The starting design is an 86-residue minibinder that lays three helices against a largely helical surface of its target, a GntR family transcriptional regulator from Clostridiaceae. Every structure and binding change described here is a computational prediction, not an experimental observation.

Target sequence: MLDFSDLQMNDLSPIYTQIVRYVKIRILRKDVANGEELPSRRILSATLGVNPNTIQKAYRIMEEEGFIVTYLGSKSILQFDDPTVEMIREDLLRGELSAFISEVKKMGYDRDKTCTLIREFWEKY

Starting binder sequence: GDAEIEMLLRPFKRLLRRLLTNEKFAEYAIRRIMKAMSPEERELFQKMAEYSLKQMIKEGDPAAEKMAENFKKAMEKFREEEAAAQ

The binder's first helix supplies much of the interface. Its L8, P11, F12 and L15 cover a hydrophobic strip that includes target L97, F100, V104 and L117, while its D2, E4 and R14 form salt bridges with target K124, K113 and E103, respectively. The second helix gathers F25, Y28 and R32 around target L93, and the third sets L44, M48 and Y51 against a largely aromatic patch made of target I118, F121, W122 and Y125.

The first design carries N22D, in the loop between the binder's first two helices, and the substitution is predicted to be tolerated. The asparagine only grazes target R29, whereas the aspartate forms a salt bridge with it and also meets target I25. The charges are complementary, yet no clear benefit follows, so the starting sequence remains the best design so far.

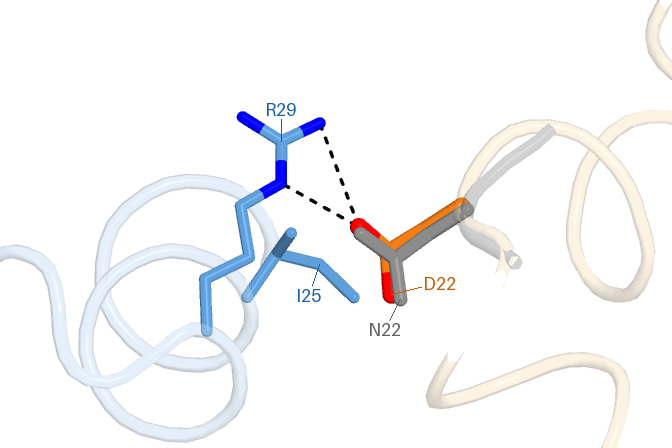
N22D beside target I25 and R29, with the old side chain in gray, the new one in orange and target residues in blue. Only one of the repeated predictions is pictured each time, with dashes for its possible hydrogen bonds; the discussion ignores those that don't recur across predictions.

D2E+L8A+N22L is expected to leave affinity about the same. On the first helix, E2 preserves the salt bridge to target K124, while the small A8 loses target V104, T114 and L117, keeping only Y109. In the loop, L22 settles against target L28 and R29. That gain might offset the loss at position 8, but the effects can't be separated, and none of the substitutions is kept.

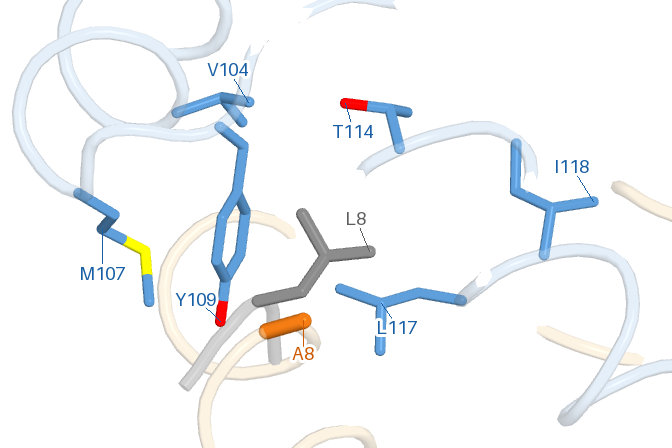
L8A among target V104, M107, Y109, T114, L117 and I118.

R18Q, late in the first helix, is predicted to be neutral. Like the arginine, the glutamine lies against target E96, and it adds hydrogen bonding to target R21. An uncharged amide is a reasonable neighbor for both an acid and a base, but this design doesn't displace the starting one.

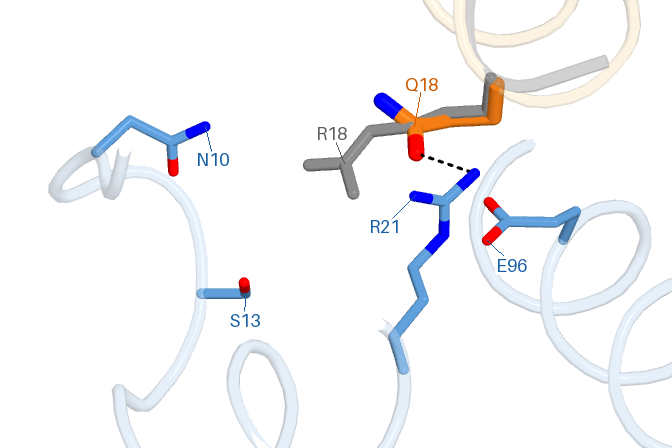
R18Q with target N10, S13, R21 and E96.

One position along, L19I is predicted to be tolerated. Isoleucine rests on target E96 as leucine does, although binder F25 loses touch with target R89. The two side chains are the same size and differ in branching, which seems to matter little here. L19 stays.

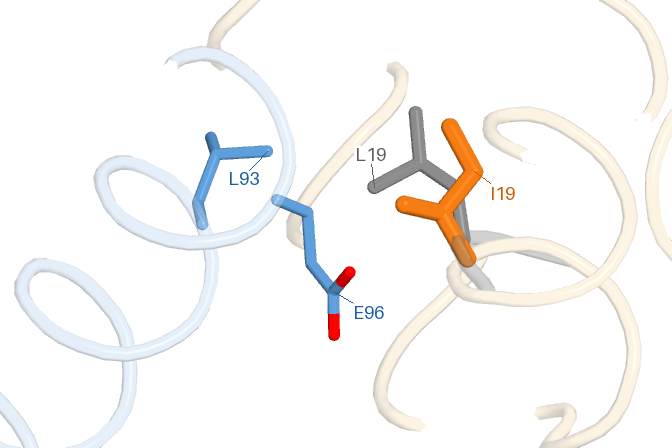
L19I next to target L93 and E96.

E4I+R18K+L44E is expected to reduce affinity sharply. I4 still meets target L117 but cannot form the salt bridge to K113, and K18 puts its positive charge close to target R21. On the third helix, E44 keeps target W122 but loses I118, bringing a carboxylate to a hydrophobic patch. Binder G1 and I5 also come away from target E120. A lost ion pair, repulsion and the cost of shielding a charge from water could all contribute, and the design is discarded.

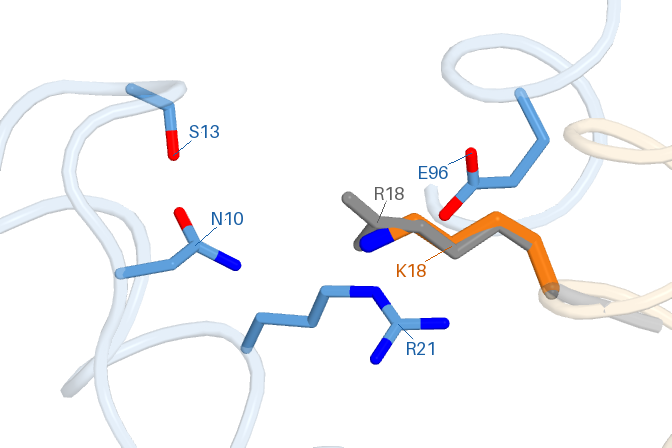
R18K with target N10, S13, R21 and E96.

With R14Q+E40Q+E43S, predicted affinity hardly moves. Q14 gives up the salt bridge to target E103. On the third helix, Q40 loses a marginal contact with target W122, while S43 still reaches that ring and binder K47 joins it. The R14 salt bridge appears dispensable in this combination, and the best design so far is unchanged.

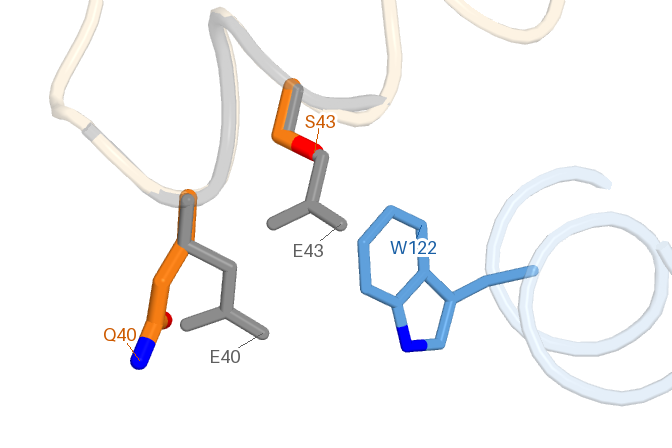
E43S and E40Q around target W122.

The combination D2N+I5V+E43M is predicted to be tolerated. N2 replaces the salt bridge to target K124 with a hydrogen bond, V5 keeps target F121 while trading E120 for L117, and M43 stays on target W122. Each new side chain does roughly the job of the old one, which may explain the even result. None is carried forward.

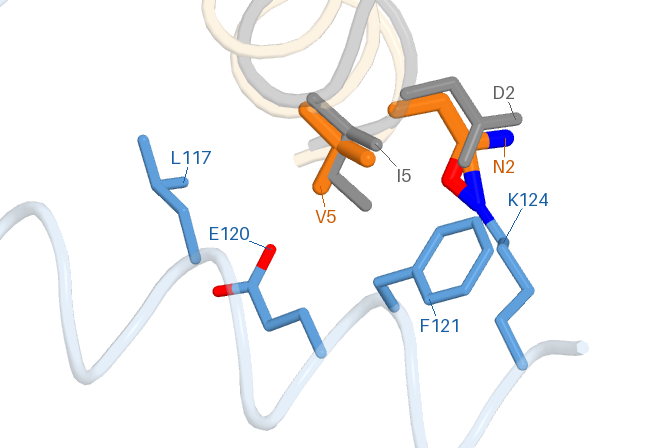
I5V and D2N with target L117, E120, F121 and K124.

M7A+N22S+K47R is expected to make little difference to affinity. Trimming binder M7 to alanine leaves only a faint touch on target M107 and Y109. Meanwhile S22 meets target R29, R47 leans on target W122, and binder R18 picks up target R21. Either these changes balance or each matters little, and the starting design holds its place.

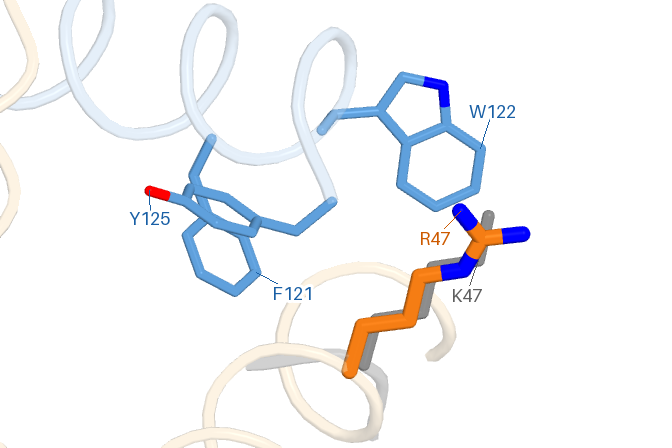
K47R beside target F121, W122 and Y125.

For L8F+P11A+F25Y, the prediction is no real change. The larger F8 keeps target V104 and T114 and reaches F100 and I118 in place of Y109 and L117, while A11 retains only target F100. On the second helix, Y25 meets target I25, L28 and L92 and hydrogen bonds to the backbone of L93. There seems to be room for the larger side chains, but this rearrangement brings no clear gain and is set aside.

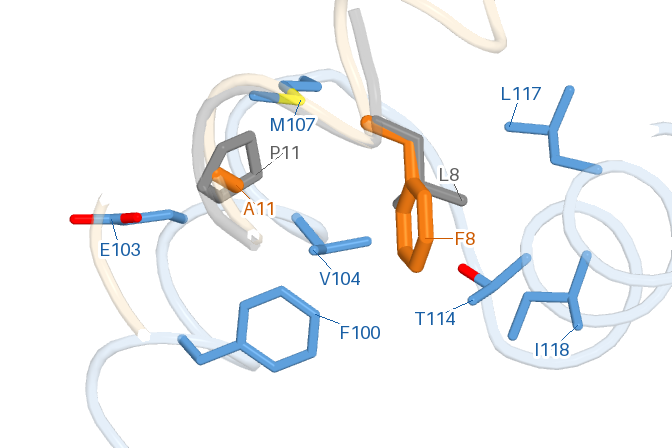
L8F and P11A with target F100, E103, V104, M107, T114, L117 and I118.

P11A+R18Q+K24V is predicted to be advantageous. A11 sits on target F100 and E103, a smaller footprint than proline's, but alanine has the backbone NH that proline lacks and may let the first helix form more regularly. Q18 hydrogen bonds to target R21 while staying against E96. On the second helix, V24 just brushes target L28, where the lysine has no stable contact. Elsewhere, binder E4, L9 and K47 gain target Y109, F121 and W122, respectively.

R18Q alone is predicted to be neutral, as is P11A in different company, and K24V is not tested separately, so the credit belongs to the set. All three are carried forward in the new best design so far.

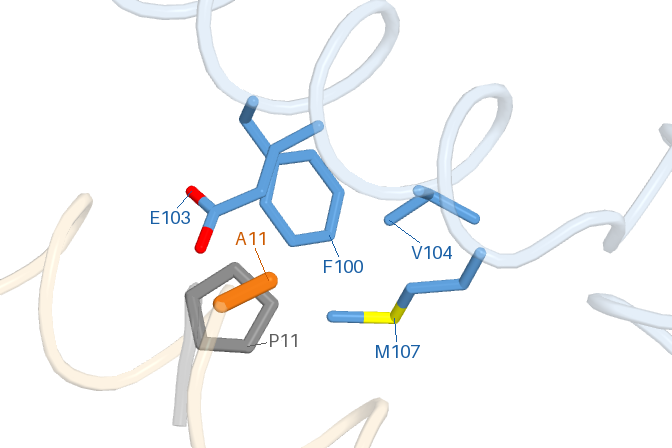
P11A facing target F100, E103, V104 and M107.

On this background, N22D is expected to enhance affinity. The loop's asparagine now already lies against target I25 and R29, and aspartate keeps both contacts while adding a salt bridge to R29. Nearby, binder Q18 shifts a hydrogen bond from target R21 to E96, keeping its backbone hydrogen bond with R21. The same substitution is predicted to be neutral in the starting design, so the three preceding changes may position the loop to profit from the charge pair. D22 joins them in the best design so far.

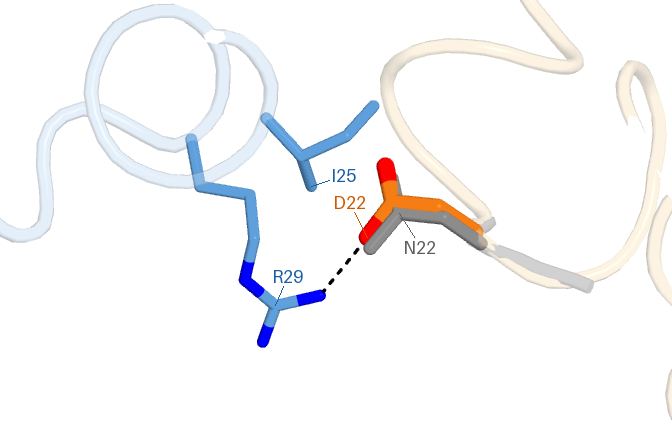
N22D with target I25 and R29.

M7G+R32Q+L44M is predicted to be tolerated. G7 scarcely reaches target M107, Q32 keeps target L93 but loses the salt bridge to E90, and M44 holds target W122 without I118. Binder L8 also slips off target T114. The contacts don't explain why these losses cost so little, and the substitutions are not adopted.

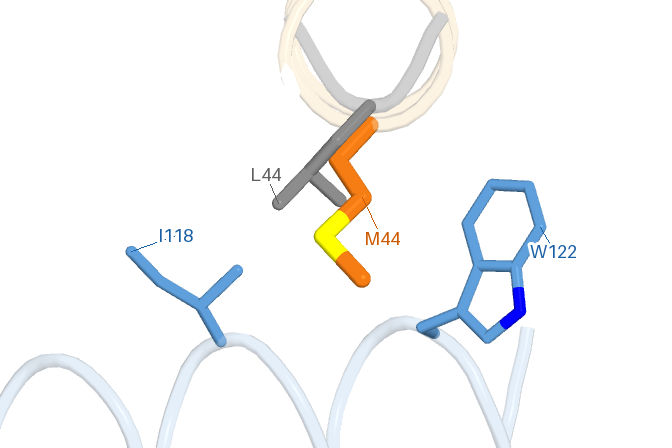
L44M beside target I118 and W122.

In the second helix, A29S is expected to leave affinity essentially unchanged. Alanine and serine both only skim target L93, so the added hydroxyl probably has little to gain or disturb. Binder Q18 gains contact with target R21, while binder K47 and M48 lose target W122 and I118, respectively. A29 is retained.

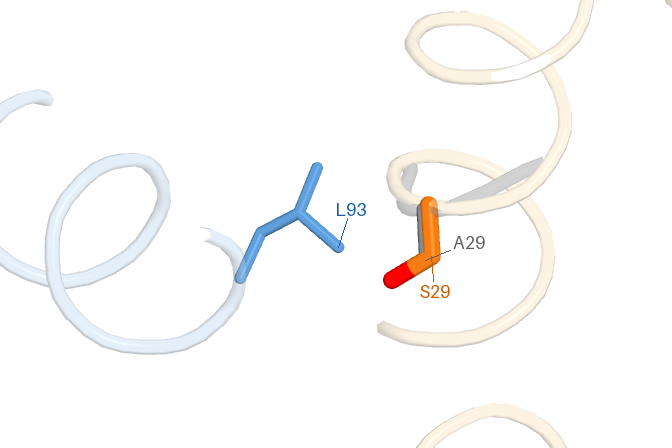
A29S near target L93.

E4M+L19Q+E43R is predicted to be severely damaging. M4 lies against target M107 and Y109, giving up L117 and the salt bridge to K113. The polar Q19 makes only glancing contacts where leucine rests on target E96, and R43 leaves target W122. The start of the first helix also rearranges, with binder G1 and I5 losing target E120, and the design is rejected.

The design containing E4I likewise loses its links to target K113 and E120. This suggests that E4 helps hold that end of the helix in place, although neither design isolates it.

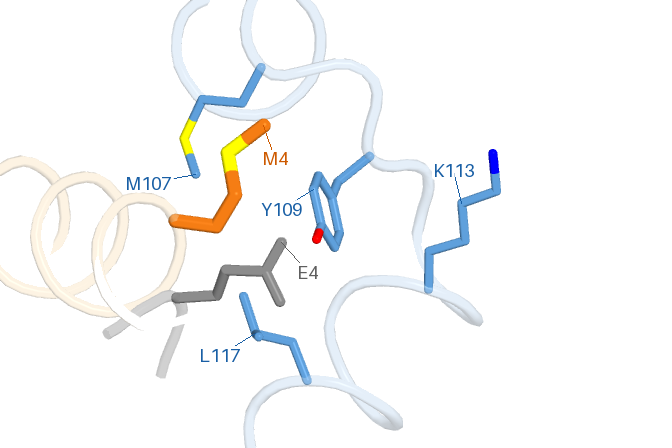
E4M among target M107, Y109, K113 and L117.

E43A on its own is predicted to be neutral. Even alanine reaches target W122 from this spot on the third helix, as serine and methionine do in earlier designs. The glutamate's charge and length therefore seem unnecessary, but removing them offers no clear advantage, and E43 stays.

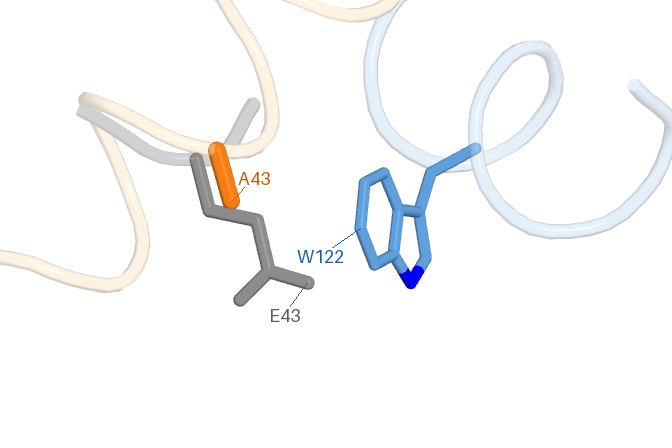
E43A next to target W122.

A11E+R14E+Y28N is expected to reduce affinity greatly. The variant cannot be placed reliably on the target, so any explanation rests on the old contacts. In the best design so far, A11 sits on target F100 and E103, R14 pairs with that same E103, and Y28 spans target R89, E90 and L93. Two new glutamates would plausibly repel E103, while asparagine would remove a broad aromatic surface from the second helix. None is kept.

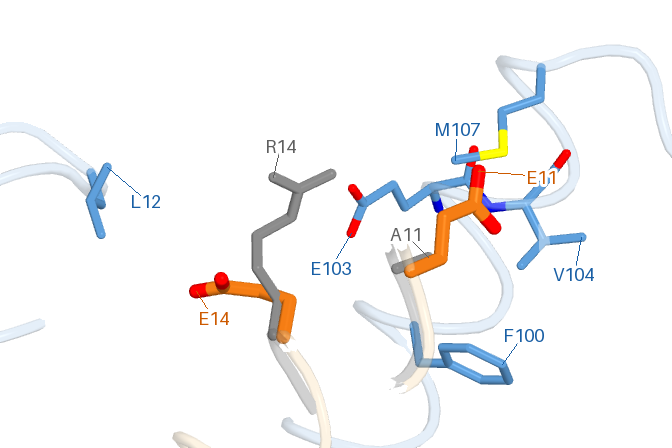
A11E and R14E, with the variant laid onto the earlier design's pose, near target L12, F100, E103, V104 and M107.

By itself, L44M is predicted to be tolerated. Methionine meets target I118 and W122 just as leucine does, consistent with a site that accepts either hydrophobic side chain. With no clear gain, L44 remains.

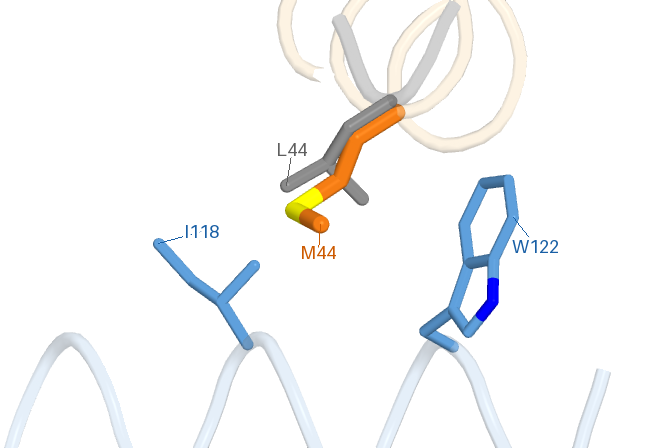
L44M with target I118 and W122.

The best design overall is the starting sequence with P11A+R18Q+N22D+K24V. It is predicted to bind far better than the start, and its interface is modelled with confidence.

Final binder sequence: GDAEIEMLLRAFKRLLRQLLTDEVFAEYAIRRIMKAMSPEERELFQKMAEYSLKQMIKEGDPAAEKMAENFKKAMEKFREEEAAAQ

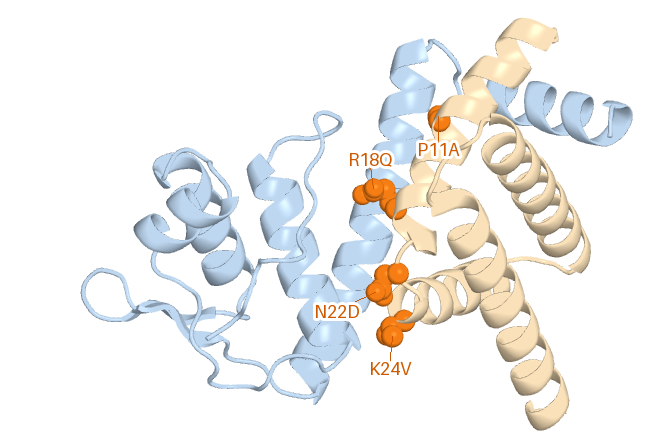
The whole final complex, with the target in pale blue, the binder in pale orange and the side chains of A11, Q18, D22 and V24 as orange spheres.

Against this target, the predictions favor a hydrophobic face spread over three helices. Binder L8, A11, F12 and L15 cover the strip around target F100 and V104, and binder F25 and Y28 flank target L93. Binder I5, L9, L44, M48 and Y51 engage the patch around target F121 and W122. Several of these positions are never varied, so their role is inferred from contacts alone. Others show latitude: position 19 accepts leucine or isoleucine, position 44 leucine or methionine, and position 8, alongside other changes, alanine or phenylalanine.

Around that face, the predictions favor well-matched polar groups: an acid at binder position 4 for target K113, and aspartate at 22 for target R29. The aspartate's predicted benefit appears once alanine at 11, glutamine at 18 and valine at 24 are in place, so these four are best treated as a set. The salt bridges from binder positions 2, 14 and 32 look more negotiable.

The warnings all come from combined substitutions, so each is provisional. The predictions disfavor designs that replace binder E4 with a hydrophobic residue, make positions 19 or 44 polar or charged, put lysine at 18 or arginine at 43, strip the aromatic ring from 28, or crowd acids at 11 and 14 against target E103.